The target was a BrnT family toxin from Gammaproteobacteria.

Target sequence: MNITFDPAKDRLNIANHGVSLALAARLEWDLMVCREDDREDYGELRLQCFAPIADQLYCVICIEDDDDYRIISLREATPREVRNYARDRQDW

Starting minibinder sequence: EWRVRKKELTKRNIMILGRVVAKAMKEEYPDAEVRLEYDEKERALYIKFELGGKVYYKELFKLR

Folding the sequences together gives this model.
């Protein structure tokens, strides 16, 4: 599994969310839940994914190519997103 | 459609998931008491949430 990102996107992410895209390497990838983010046709498949680092859930937007991930954005998840994530990880 | 990278959960993983839930509840309800309790016999993680005299006690995850 390889994680990459554009340095310009990283600078924007730090400015917007206070976290570096490099932090994506610390995510619990085994706990990740993803869906396609195709609200617009951008010519490439974007995923909206959720996974934690320690006790904090993050939302990551990325492009998947086999086991390679290009990180577009990374932010802390909202409480509603945490509730949805927990539900999706088990049969409730 | 949601996709999970890995479907099987371990004790380590449910403890992580439990802490994520508890932190989010405490952030949303700062006055709440939130506790996680793992039962070794049941192999299940429980959460207790108390706010304003109301108590919710619930199994979050169970290993089988």
């Amino acid at each position: 599994m390889n994680i990459t990102f554009d340095p310009a996107k990283d600078r924007l992410n730090i400015a917007n969310h206070g976290v570096s895209l490099a932090l994506a390497a610390r995510l619990e990838w085994d706990l990740m839940v993803c869906r396609e983010d195709d609200r617009e046709d951008y010519g490439e498949l974007r995923l909206q994914c959720f996974a934690p680092i320690a006790d904090q859930l993050y939302c990551v937007i990325c492009i998947e190519d086999d086991d390679d991930y290009r990180i577009i954005s990374l932010r802390e998840a909202t409480p509603r997103e945490v509730r949805n994530y927990a539900r999706d990880r088990q049969d409730w | 459609e949601w996709r999970v990278r890995k479907k099987e959960l371990t004790k380590r993983n449910i403890m992580i998931l439990g802490r994520v839930v508890a932190k989010a509840m405490k952030e949303e309800y700062p006055d709440a008491e939130v506790r996680l309790e793992y039962d070794e016999k049941e192999r299940a993680l429980y959460i207790k949430f108390e706010l304003g005299g109301k108590v919710y006690y619930k199994e979050l995850f169970k290993l089988r």

All structures and changes in binding were computed predictions, and none was checked by experiment.

The first mutant carried N13D, in the binder's first helix, where Asn13 had rested against target Leu31. In this model, N13D appeared to improve binding, and the mutant became the reference, the design on which further substitutions were made and judged. Asp13 still touched Leu31, but the binder's N-terminal loop traded a backbone hydrogen bond between Arg5 and target Met32 for one between Lys6 and target Asp30. The benefit may therefore have been indirect.

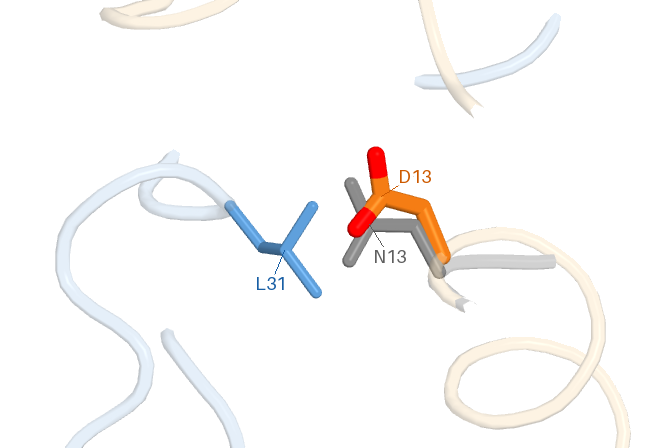
N13D beside target Leu31, with the old side chain in gray, the new one in orange and the target in blue. Throughout, dashed lines are the polar contacts of just the one model drawn; the text counts only contacts that most of the models share.

L60K altered the binder's third strand, where the Leu60 backbone had hydrogen-bonded to target Gln90. The predicted effect on binding was a loss, and Leu60 was kept. Lys60 only grazed Gln90, suggesting that the charged side chain shifted the strand away from its partner.

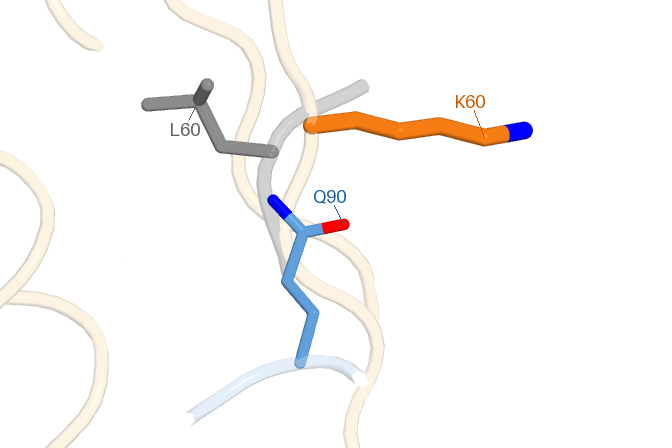
L60K with target Gln90.

Y57F removed a hydroxyl from the same strand, at a residue with no stable target contact. Computed binding was essentially unaltered, and the reference stood. Phe57 also made no lasting contact, which probably explained the indifference.

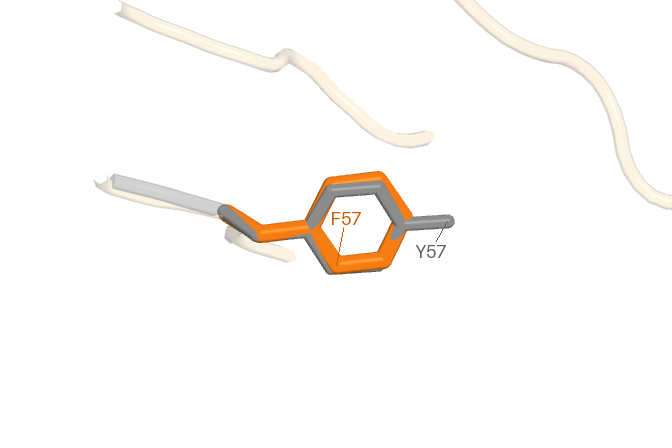
Y57F, with no target residue near enough to draw.

V20Y replaced a helix valine that had nestled against target Asp55 and Val82. In the model, it left the binder far worse at binding, and it was discarded. The mutant could not be placed reliably on the target, so its contacts were unknown. The aromatic ring was plausibly too large for the space valine had filled.

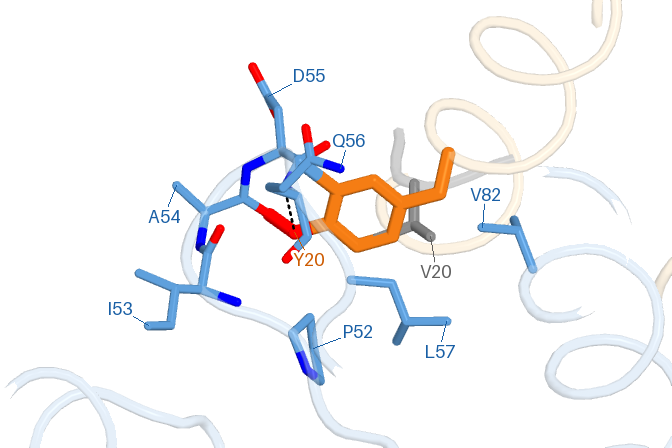
V20Y among target residues including Pro52, Asp55 and Val82.

D13V exchanged the aspartate next to target Leu31 for a branched hydrophobic residue. The prediction was a large loss of binding, so Asp13 stayed. Val13 still met Leu31, but binder Lys6 lost its hydrogen bonds to target Asp30 and Arg89. Binder Arg5 regained its bond to target Met32 while losing a salt bridge to Asp67. Position 13 thus seemed to matter more for seating the loop than for hydrophobic packing.

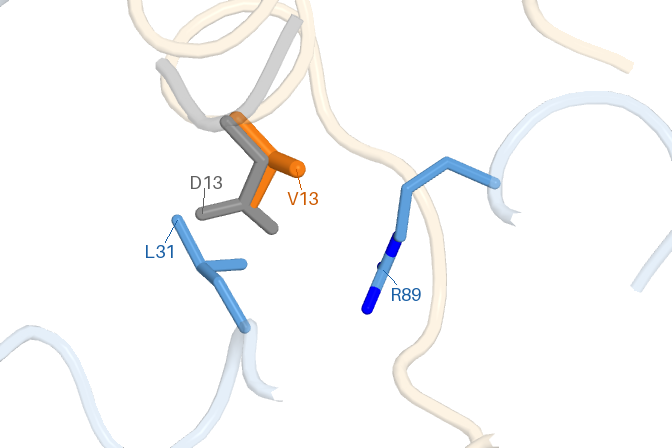
D13V with target Leu31 and Arg89.

W2E replaced the loop tryptophan that had covered target Val33, Cys34, Arg35 and Phe50. Binding was computed to be about the same, and the substitution was not adopted. Glu2 gave up that packing and lay near the like-charged target Asp88. New contacts elsewhere, including the backbone bond from binder Arg5 to target Met32, may have compensated.

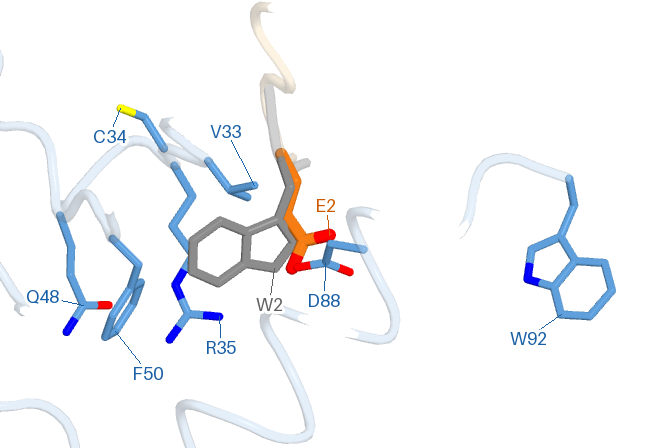
W2E among target residues including Val33, Arg35, Phe50 and Asp88.

V21Q changed a helix residue that had only brushed target Val82 and Ala86. The modelled mutant bound less well and was set aside. Gln21 pressed against Ala86, while binder Val20, Glu28 and Phe61 lost their packing against target Val82, Pro79 and Ala86, respectively. The longer polar side chain probably crowded this patch.

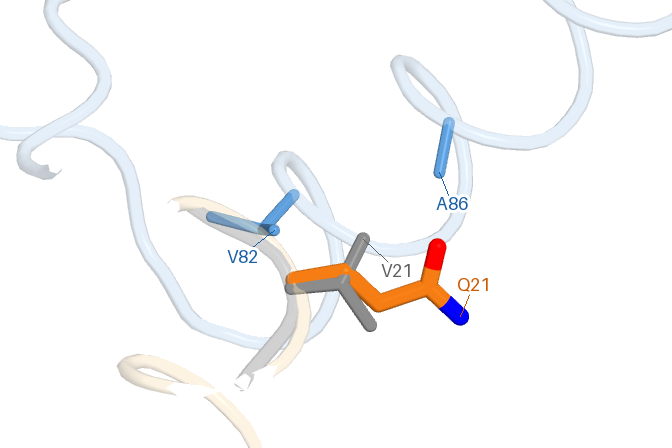
V21Q with target Val82 and Ala86.

K23R exchanged a helix lysine that had formed a salt bridge with target Asp55 and a hydrogen bond with Gln56. The predicted result was no change in binding, and Lys23 remained. Arg23 reproduced both interactions, so either positive side chain appeared adequate.

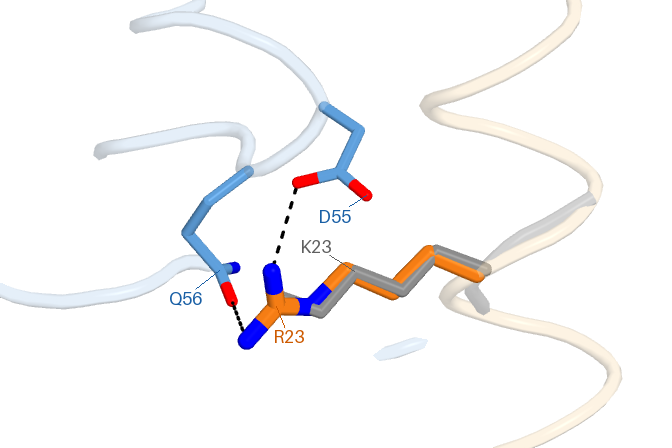
K23R with target Asp55 and Gln56.

V4I enlarged a loop residue that had lain against target Arg89 and Trp92. Computed binding stayed level with the reference, which was retained. Ile4 kept Trp92 and touched target Val33 in place of Arg89, apparently an even trade.

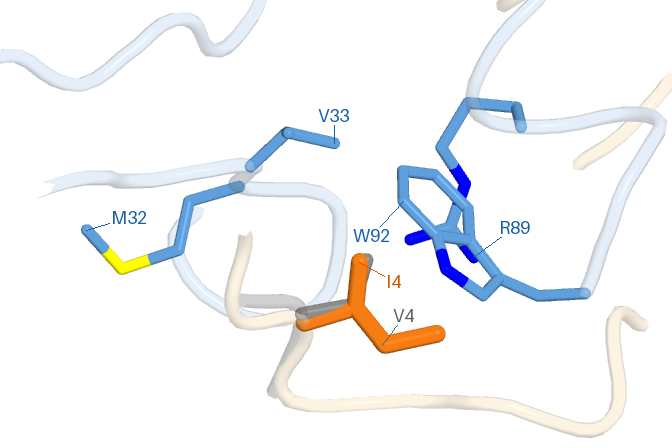
V4I with target Met32, Val33, Arg89 and Trp92.

I16L rearranged the branching of a helix side chain that had contacted target Leu31 and Pro52. In the model, it left binding no better or worse, and it was not carried forward. Leu16 held on to Pro52 and exchanged Leu31 for target Glu28, suggesting some freedom in hydrophobic shape here.

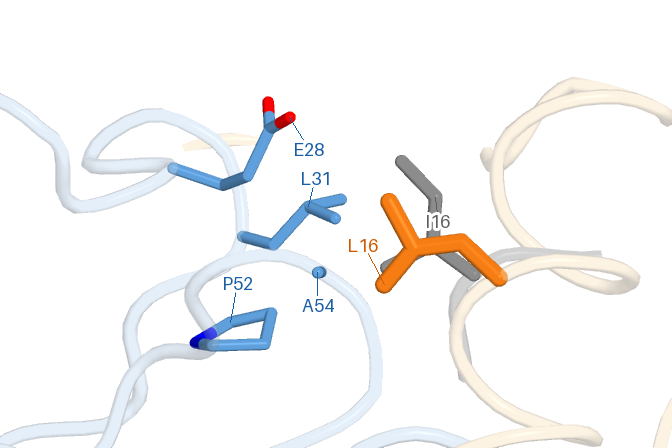
I16L with target Glu28, Leu31, Pro52 and Ala54.

E1M replaced the binder's first residue, which had scarcely reached target Cys34 and Arg35. No change in binding was predicted, and Glu1 stayed. Met1 was equally peripheral, as might be expected at a chain end.

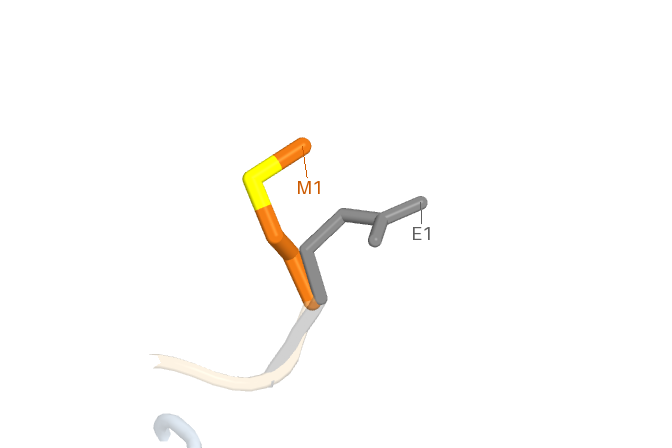
E1M, with no target residue close enough to show.

W2Y put a smaller, hydroxyl-bearing ring in place of the tryptophan lying across target Val33, Cys34, Arg35 and Phe50. Computed binding was tighter, and N13D+W2Y became the reference. Tyr2 retained Val33 and Arg35, added packing against target Asp88 and Trp92, and hydrogen-bonded to Trp92 and the Asp88 backbone. Binder Phe61 also reached target Arg89. Bridging the target's strand and its C-terminal region likely contributed to the gain.

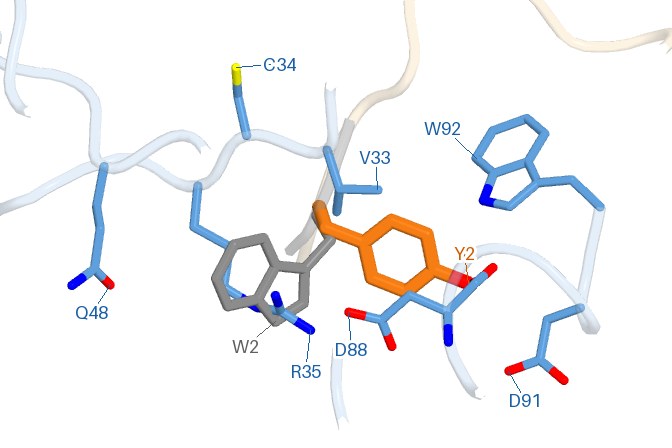
W2Y among target residues including Val33, Arg35, Asp88 and Trp92.

L17T shortened a helix residue that had leaned on target Tyr85 and Arg89. In the model, it appeared to weaken binding, and Leu17 was kept. Thr17 reached only Tyr85, and contacts from binder Val20 to target Pro52 and from binder Phe61 to target Ala86 disappeared. Threonine was probably too small and polar to fill the site.

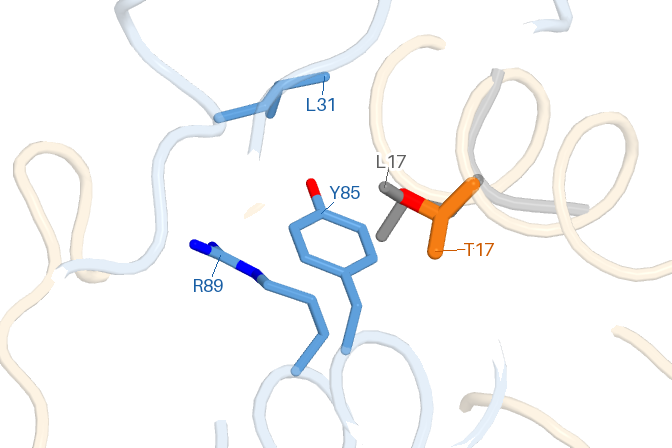
L17T with target Leu31, Tyr85 and Arg89.

E27R reversed the charge of a helix residue in marginal contact with target Gln56. The prediction was unchanged binding, and the reference stood. Arg27 settled against target Pro79, a contact that apparently added little.

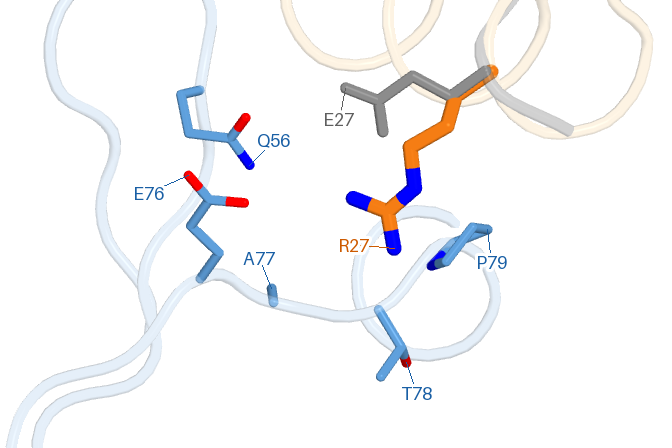
E27R near target residues including Gln56 and Pro79.

E1L placed leucine at the N-terminus, where glutamate had skimmed target Cys34 and Arg35. Computed binding was about the same, and the substitution was dropped. Like methionine, Leu1 hardly engaged those residues, suggesting that a hydrophobic side chain had little to bury there.

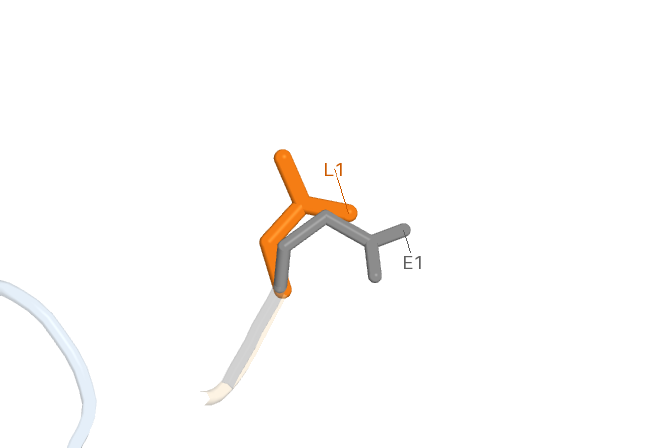
E1L, with no target residue within drawing range.

Y2K replaced the tyrosine that had touched target Val33 and Arg35 and hydrogen-bonded to Asp88 and Trp92. The modelled mutant bound neither better nor worse, so Tyr2 remained. Lys2 lost Trp92 and brought its charge near Arg35, but it kept the other packing and formed a salt bridge with Asp88, which may have offset those costs.

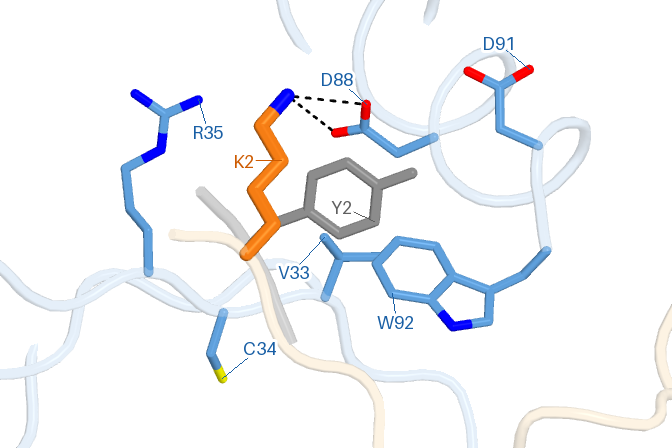
Y2K among target residues including Val33, Arg35, Asp88 and Trp92.

V4P introduced proline where the loop valine had contacted target Val33, Arg89 and Trp92. The predicted outcome was a loss of binding, and Val4 was retained. Pro4 touched only Trp92, binder Tyr2 lost its packing and hydrogen bond with target Asp88, and binder Arg5 no longer rested on target Asp30. Proline's restricted backbone probably distorted the loop on both sides.

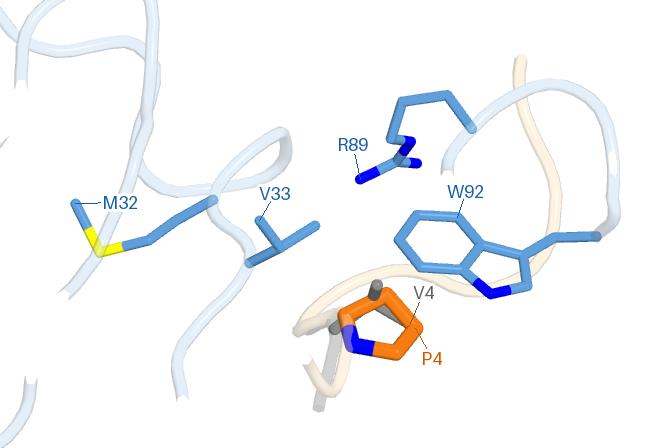
V4P with target Met32, Val33, Arg89 and Trp92.

The best design overall was W2Y+N13D, which had a confidently modelled interface and was predicted to bind far better than the starting minibinder.

Final sequence: EYRVRKKELTKRDIMILGRVVAKAMKEEYPDAEVRLEYDEKERALYIKFELGGKVYYKELFKLR

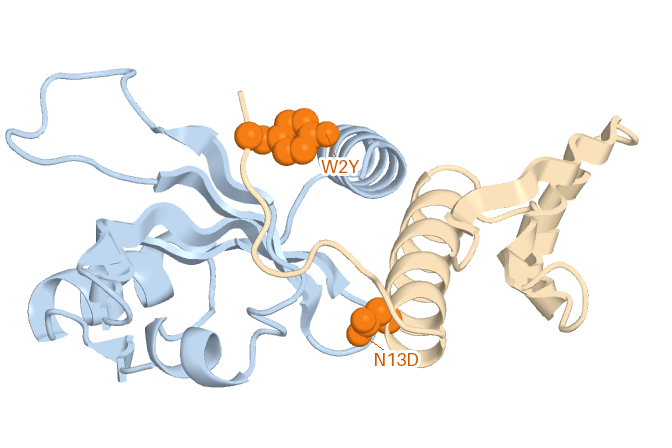
The final complex, with the target in pale blue, the binder in pale orange and the W2Y+N13D side chains as orange spheres.

Taken together, the predictions favored a binder whose N-terminal loop lay along target residues Asp30 to Arg35 while reaching Asp88, Arg89 and Trp92. Binder position 2 did best with tyrosine or lysine, both of which bonded to target Asp88, and position 4 with valine or isoleucine. In the binder helix, the predictions favored aspartate at 13, isoleucine or leucine at 16, leucine at 17, compact valines at 20 and 21, and a positive charge at 23 facing target Asp55. Leucine at 60 preserved the backbone bond to target Gln90. Salt bridges from binder Arg5, Arg12 and Glu28 to target Asp67, Glu28 and Arg83, respectively, also lined the modelled interface, although those positions were never varied.

Binder positions 1, 27 and 57 were indifferent to the substitutions tried. The predictions argued most strongly against a bulky ring at 20 and valine at 13, and also against proline at 4 and polar or charged replacements for the hydrophobic residues at 17, 21 and 60.